# An antibody Fv against a bacterial DUF1330 protein

The starting design was an antibody Fv set against the strands and neighbouring helices of a bacterial DUF1330 domain-containing protein.

Target sequence: MPKVLFSMTYVIDPEHLDEYREVVRRLKGIYAEEGIEYHVFEGKNHEFTELTIYPSKEEFDSSEDRLLERNDYSDYIERINRMARDVRYQTLHEIEL

Starting Fv: VH: QVQLVQSGAEVKKPGSSVKVSCKASGGNKIFQIISWVRQAPGQGLEWMGWILIHYGITNYAQKFQGRVIITADESSNTAYMELNSLKSEDTAVYYCAKSRVSAFFFLIGVANLRIDIWGQGTMVTVSS VL: DIVLTQTPLSLPVSLGDQASISCRSSQSVDDGDLFTNLHWYLQKPGQSPKLLIYKISLRASGVPDRFSGSGSGTDFTLKISRVEAEDLGVYFCSQANTDLRVTFGAGTKLELK

Backbone model:
């Protein structure tokens, strides 16, 4: 089954950078505990791209179900929502080679 | 096991109001939505609105805007649907339903909204 | 609001038949995204509706593999490869638009001939 990559790209204003870095560090730990591949990249002008990779479309849904049962995950996502602006997203599907 | 339990059947007169409750069993989830859907006898499903309980944010179907008020009490994990100015065509079974919504809704403005669990329904009869 | 048109409204079958139910949307609801909001529900007589298929083609927990969903753009199909007695009832498609306002199709009654 084709893998699925979900990414979000956004800008974090300087006043939020310290909190943002802490939040994504915590999310990295959470994703690692749940076996989900997670990366965060920084571009120019504090533009960040965070991404997750799932073995399938079905695993995207089941992984979110597990994450939403945690006491902490939703809070970290909500904090990113308050800090991020100019948000855009992509969903990419692995091609067969 | 997650369940939704609704208040009992009601008989109402035209021009009055009804308030149906829906108690959800389940954990504390910031992205929990309770939807309200009605079904008149022999008819299809009609979505009325939803509430994101944690934030108290609501969204109403255009048809019901101004007549429906959806509220919640997060501490008891209970949602309420109040329909005002009742008419005979409001006679229906009123369902609450728990929806799963993506954690990313506020970030990207889209979400998968599917209804996983339905309450047992509450019959509301409006007659003179 | 987006209108979902289901055809047929009534589908008489014999047990063991294949069945196919169409849901057509007035606007595109599928872009191949993880957040596609096209779902199917089954309501058996005297019961609340239950989720059957979500995101066009994914079977809900406990749904047998004789049920399949497909489609894209504005045209969506639910298929049952071999109808069984427990499959009788009314099938509804649903969608949610970008601001999460939900609409349902009028329903398709699957019934014995």

Numbering runs sequentially along each chain. H: and L: mark the heavy and light chains, and residues without a prefix belong to the target. All structures and changes in binding were predicted computationally, and none was confirmed by measurement.

CDR-H3 laid H:Phe104, H:Leu107 and H:Ile108 across a hydrophobic patch formed by Phe6, Met8, Ile77, Ile80, Val87 and Tyr89. From CDR-L1, L:Leu34 and L:Phe35 covered the adjoining surface around Phe6 and Phe60. Salt bridges joined H:Arg100 to Asp65 and L:Lys55 to Asp61. Each round was compared with the baseline, the best design up to that point.

## Round 1: H:phenylalanine 106 to histidine

With this swap in place, predicted binding was about the same as for the baseline, which was retained. The phenylalanine had rested against Asn81, whereas histidine found no steady partner. That helix contact appeared dispensable.

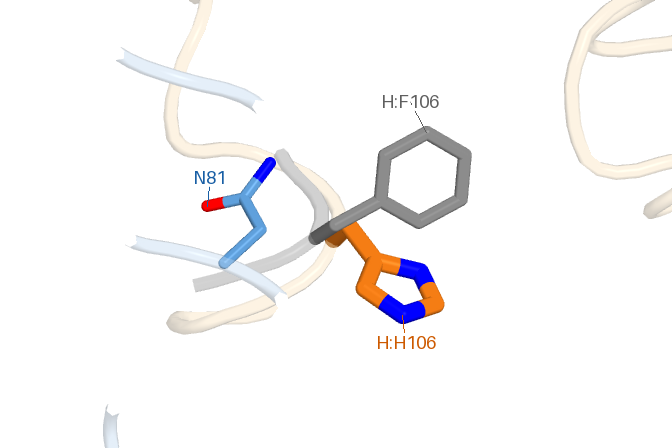
H:phenylalanine 106 to histidine beside Asn81, with the old side chain gray, the new one orange and target residues blue. Here and below, any dashes link polar atoms that lie close in one sampled model; the discussion ignores those that don't recur across predictions.

## Round 2: H:phenylalanine 31 to lysine and H:phenylalanine 104 to glycine

Once these swaps were made, the modelled interaction was undermined, and both were dropped. H:Lys31 left Ser74 for Leu68 and Glu69, hydrogen bonding to the Leu68 backbone. Glycine, having no side chain, gave up the packing of H:Phe104 on Phe6, Met8 and Ile77. Uncovering that patch was a plausible cost, although the swaps were not tested separately.

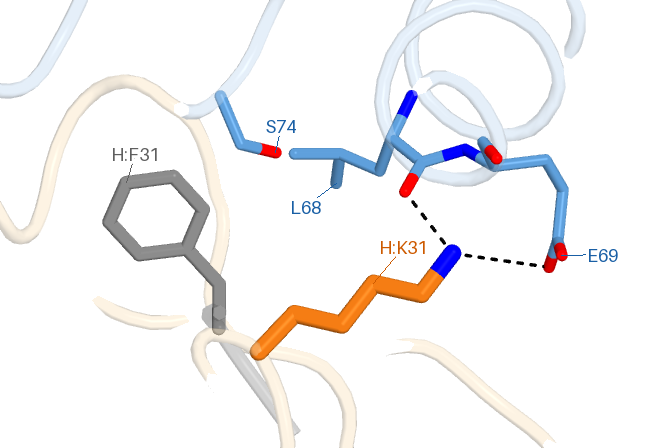
H:phenylalanine 31 to lysine, with Leu68, Glu69 and Ser74.

## Round 3: H:alanine 103 to proline and L:threonine 36 to valine

The computed verdict on this pair was improved binding, and it became the baseline. Alanine had touched Ile77 and made a backbone hydrogen bond to Glu64. Proline, which has no amide hydrogen, lost that bond but packed against Glu64, Leu68, Tyr73 and Ile77. Its ring may have filled the space between the helices while stiffening the loop. Neither L:Thr36 nor L:Val36 made steady target contact, but an indirect contribution remained possible.

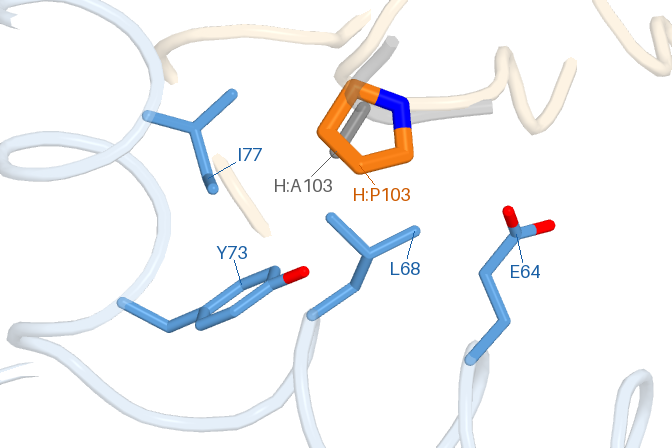
H:alanine 103 to proline among Glu64, Leu68, Tyr73 and Ile77.

## Round 4: L:leucine 58 to histidine

This swap was predicted to leave binding unchanged and was not kept. Leucine had lain against Glu58 and Asp61; histidine touched only Asp61 but hydrogen bonded to it. Meanwhile L:Asp33 moved its hydrogen bond from Tyr89 to His93. The exchanges seemed to cancel.

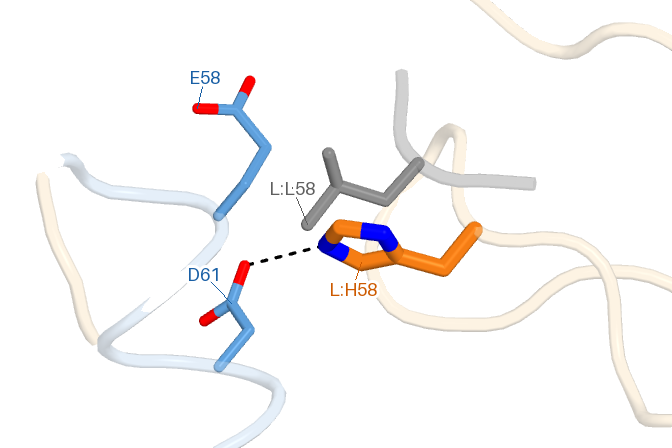
L:leucine 58 to histidine near Glu58 and Asp61.

## Round 5: H:leucine 107 to isoleucine and L:lysine 55 to valine

With both swaps in place, expected binding matched the baseline, which stayed. Isoleucine kept the contacts with Met8, Asn81 and Val87 but lost Ile80. Valine gave up the salt bridge to Asp61, which gained a hydrogen bond from H:Asn112, perhaps in compensation.

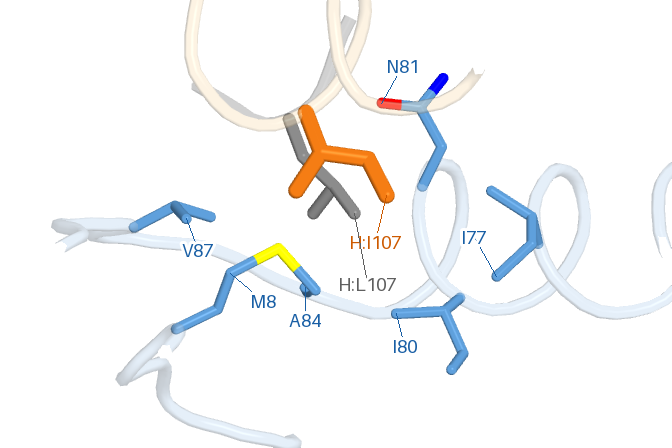
H:leucine 107 to isoleucine among Met8, Ile80, Asn81 and Val87.

## Round 6: H:valine 110 to isoleucine and H:asparagine 112 to lysine

The computed call was much weaker binding, and the pair was discarded. Isoleucine met Tyr89 as valine had. H:Asn112 had only grazed the target, while lysine formed salt bridges with Asp61 and Glu64. However, H:Arg100 lost Leu68, H:Pro103 lost Ile77 and H:Ile108 lost Met8. The new charge pairs may have come at the price of the loop's hydrophobic fit.

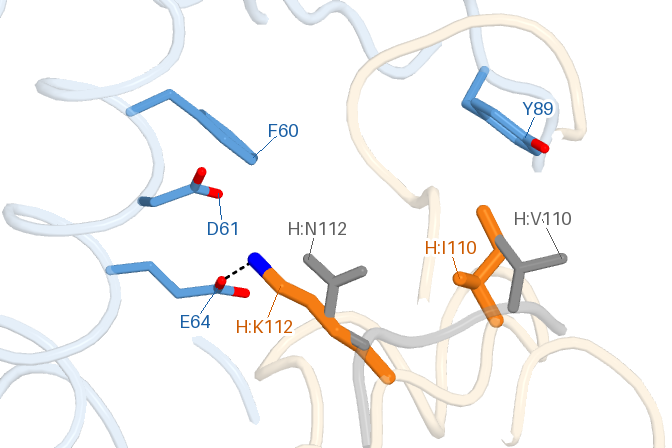
H:valine 110 to isoleucine and H:asparagine 112 to lysine, with Phe60, Asp61, Glu64 and Tyr89.

## Round 7: H:valine 110 to threonine and L:phenylalanine 35 to tryptophan

After these swaps the modelled interaction was preserved, and the baseline stood. Threonine only brushed Tyr89, on which valine had packed. Tryptophan also let go of Tyr89 but still covered Phe6 and Phe60, suggesting room for a larger aromatic ring.

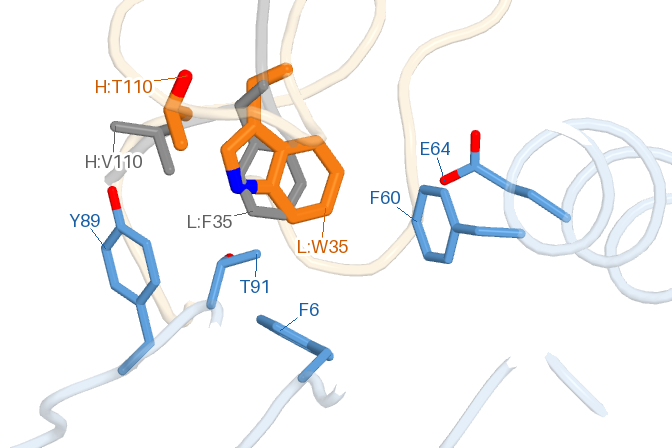
H:valine 110 to threonine and L:phenylalanine 35 to tryptophan, with Phe6, Phe60 and Tyr89.

## Round 8: H:tyrosine 55 to glutamate and L:leucine 34 to methionine

With this pair, predicted binding was weaker, and neither swap was kept. H:Tyr55 had packed on Glu78 and hydrogen bonded to it; glutamate did neither, as might be expected of like charges. Methionine retained Phe60 and reached Phe6 but lost leucine's contacts with Val4, Lys57 and Thr91. Either swap could have been responsible.

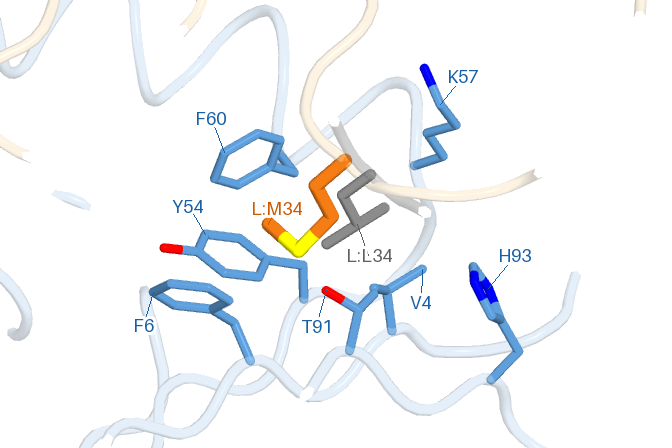
L:leucine 34 to methionine among Val4, Phe6, Lys57, Phe60 and Thr91.

## Round 9: H:valine 110 to isoleucine and L:leucine 34 to glycine

The computed outcome was weakened binding, so the baseline held. Isoleucine again kept the Tyr89 contact. Glycine vacated the site between Val4, Lys57, Phe60 and Thr91, and neighbouring L:Phe35 lost Phe60. The missing leucine was the likelier cause, though H:Ile110, present in round 6 too, could not be cleared.

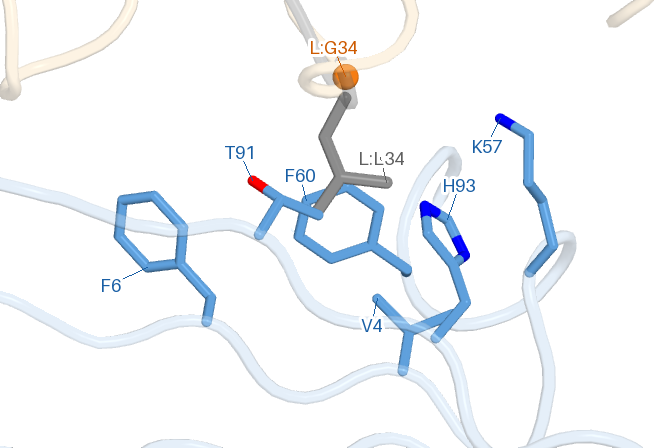
L:leucine 34 to glycine, with Val4, Lys57, Phe60 and Thr91.

## Round 10: H:valine 110 to arginine

Once this swap was made, the predicted interaction was strengthened, and the design became the baseline. Arginine packed on Tyr89 as valine had and added a hydrogen bond to it. A long aliphatic stem with a polar tip probably suited tyrosine better than the short side chains of valine, isoleucine or threonine, none of which had made that bond.

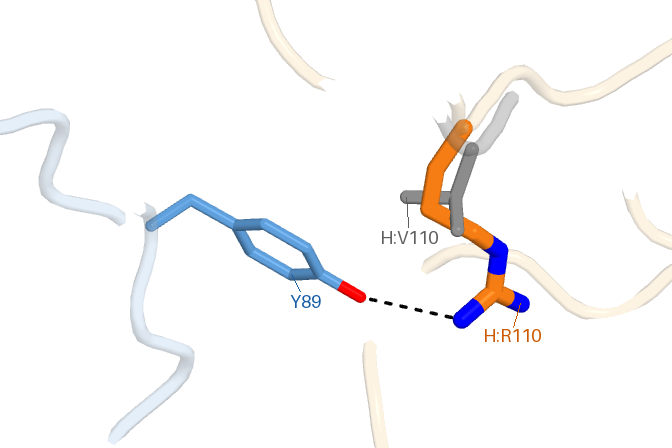
H:valine 110 to arginine beside Tyr89.

## Round 11: H:isoleucine 108 to alanine and L:glycine 32 to leucine

With these swaps, modelled binding was far weaker, and both were rejected. Alanine still touched Tyr89 but no longer reached Phe6 or Met8, and H:Phe104 lost Ile77. Leucine preserved glycine's backbone hydrogen bond to His93. The contacts pointed toward a gap over the hydrophobic patch, without isolating it as the cause.

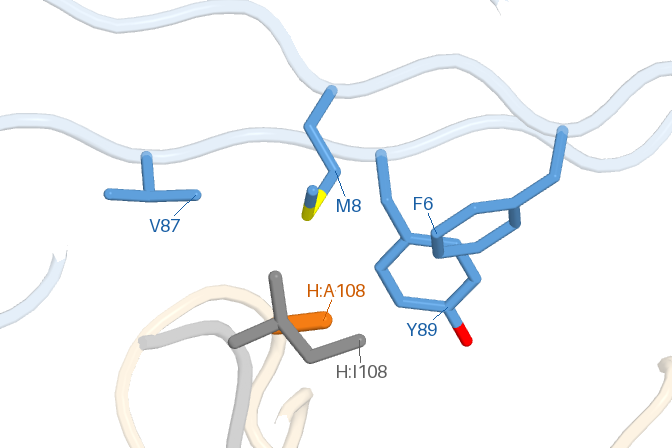
H:isoleucine 108 to alanine, with Phe6, Met8, Val87 and Tyr89.

## Round 12: H:phenylalanine 104 to tyrosine and L:phenylalanine 35 to leucine

The prediction was a large loss of binding, and the pair was set aside. Tyrosine stayed on Phe6 and Met8 but lost Ile77. L:Phe35 had packed on Phe6 and Tyr89, whereas leucine made no steady contact. H:Ile108 also came away from Phe6 and Met8, suggesting that the whole hydrophobic cluster had loosened.

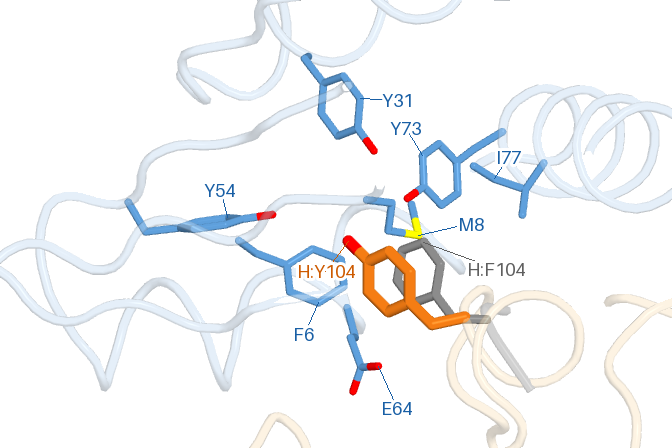
H:phenylalanine 104 to tyrosine, with Phe6, Met8, Tyr73 and Ile77.

## Round 13: H:asparagine 28 to tyrosine and L:aspartate 33 to methionine

These swaps undermined the computed interaction and were not carried forward. Neither H:Asn28 nor H:Tyr28 engaged the target steadily. Methionine traded aspartate's hydrogen bond to Tyr89 for packing along Thr91, Leu92 and His93, and L:Gly32 lost its backbone bond to His93. The added packing may not have repaid the lost polar contacts.

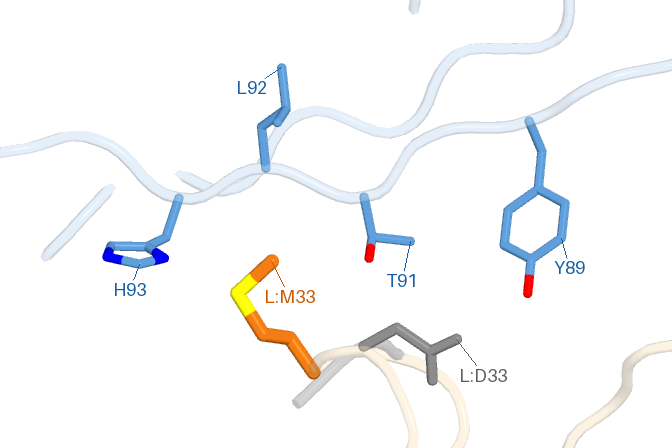
L:aspartate 33 to methionine, with Tyr89, Thr91, Leu92 and His93.

## Round 14: H:glutamine 32 to tyrosine

With tyrosine in place, expected binding was weaker than for the baseline, which remained. Neither side chain made steady contact with the target, so the contacts left this result unexplained.

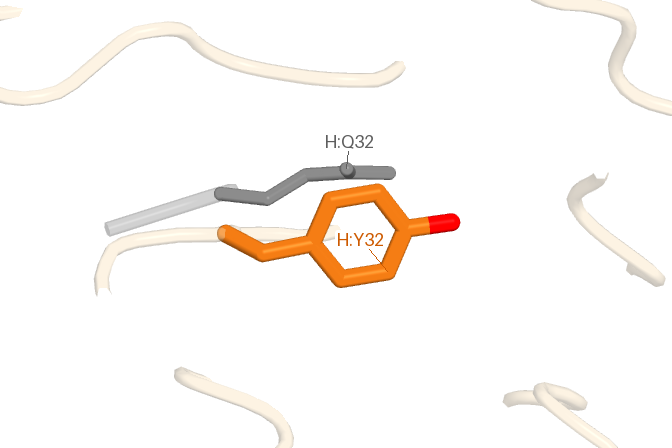
H:glutamine 32 to tyrosine, with no target residue close enough to be drawn.

## Round 15: H:phenylalanine 104 to tyrosine and L:phenylalanine 35 to tyrosine

The computed verdict was weakened binding, and both swaps were dropped. H:Tyr104 kept Phe6, Met8 and Ile77 and hydrogen bonded to Tyr73. L:Tyr35 kept Phe6, exchanged Tyr89 for Phe60 and bonded to Glu64, while H:Ser102 lost its own bond to Glu64. The hydroxyls may have cost more to bury than their bonds returned. The decline was milder than in round 12, which differed only at L:35, so an aromatic ring appeared preferable to leucine there.

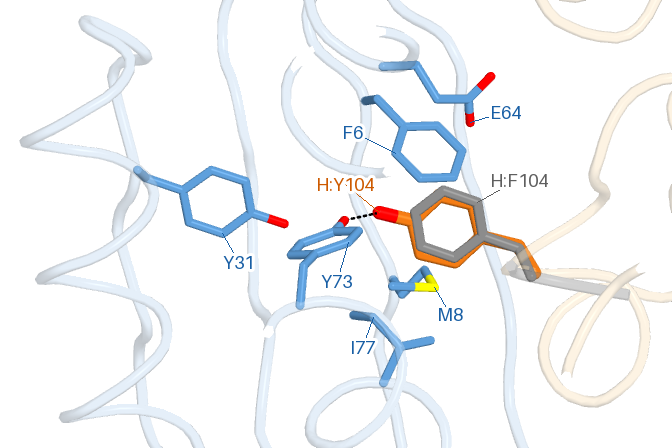
H:phenylalanine 104 to tyrosine among Phe6, Met8, Glu64, Tyr73 and Ile77.

## Round 16: H:proline 103 to leucine and H:phenylalanine 106 to glutamine

Once this pair was introduced, the modelled interaction was severely undermined, and the baseline was kept. Leucine retained Leu68 and Tyr73 but lost Ile77. Glutamine, like the phenylalanine before it, only skimmed Asn81. Since H:106 had tolerated histidine in round 1, removing the compact, rigid proline was the more probable cause.

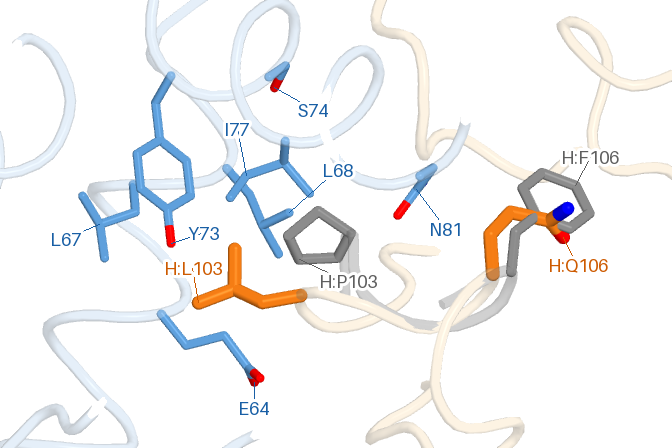
H:proline 103 to leucine and H:phenylalanine 106 to glutamine, with Leu68, Tyr73, Ile77 and Asn81.

## Round 17: H:serine 99 to alanine and L:glycine 32 to tyrosine

With these swaps in place, predicted binding was stronger, and both were adopted. Tyrosine kept the backbone hydrogen bond to His93 and added packing against that residue, which leucine had not done in round 11. Neither H:Ser99 nor H:Ala99 made steady target contact, though H:Lys29 gained a bond to the Leu68 backbone and H:Asn112 settled on Glu64. The tyrosine ring offered the most direct explanation, but the credit could not be divided.

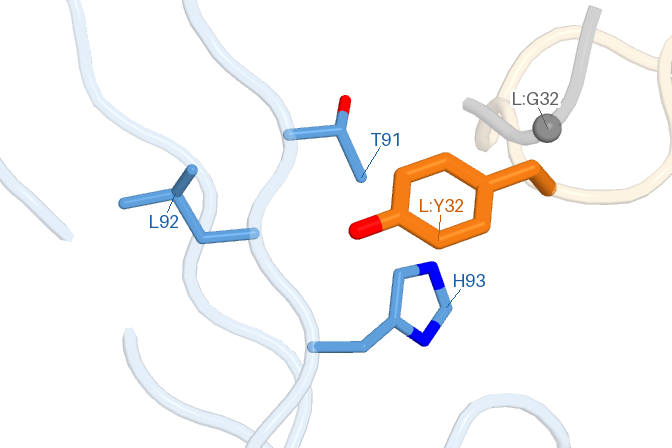
L:glycine 32 to tyrosine, with Thr91, Leu92 and His93.

## The resulting design

The best design came from round 17 and carried H:Ala99, H:Pro103, H:Arg110, L:Tyr32 and L:Val36. Its interface was modelled with confidence, and its predicted binding was far better than that of the start.

Final Fv: VH: QVQLVQSGAEVKKPGSSVKVSCKASGGNKIFQIISWVRQAPGQGLEWMGWILIHYGITNYAQKFQGRVIITADESSNTAYMELNSLKSEDTAVYYCAKARVSPFFFLIGRANLRIDIWGQGTMVTVSS VL: DIVLTQTPLSLPVSLGDQASISCRSSQSVDDYDLFVNLHWYLQKPGQSPKLLIYKISLRASGVPDRFSGSGSGTDFTLKISRVEAEDLGVYFCSQANTDLRVTFGAGTKLELK

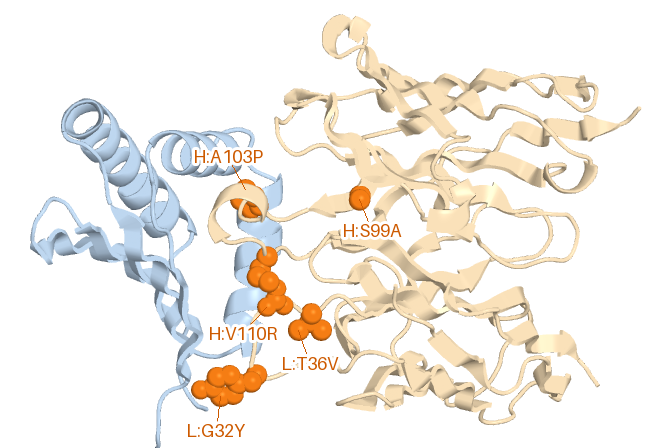
The final complex, with the target pale blue, the binder pale orange and the side chains that differ from the start as orange spheres.

## What this target wants from a binder

The predictions favored close hydrophobic cover of Phe6, Met8 and their neighbours: phenylalanine at H:104, branched aliphatic side chains at H:107, H:108 and L:34, and phenylalanine or tryptophan at L:35. Around this core, the best design had proline at H:103 against Tyr73 and Ile77, arginine at H:110 on Tyr89, and tyrosine at L:32 on His93. H:Arg100, H:Arg114 and L:Lys55 paired with the acidic helix running from Asp61 to Glu69, and H:Tyr55 bonded to Glu78. H:106 and L:58 each accepted histidine.

Designs fared worse in the predictions when they shrank core side chains, added a hydroxyl at H:104, placed an acid opposite Glu78, or gained polar bonds while shedding hydrophobic packing. These cautions came from paired swaps and so were less certain for any one position. Tyrosine at H:32 was disfavored on its own, despite making no steady contact with the target.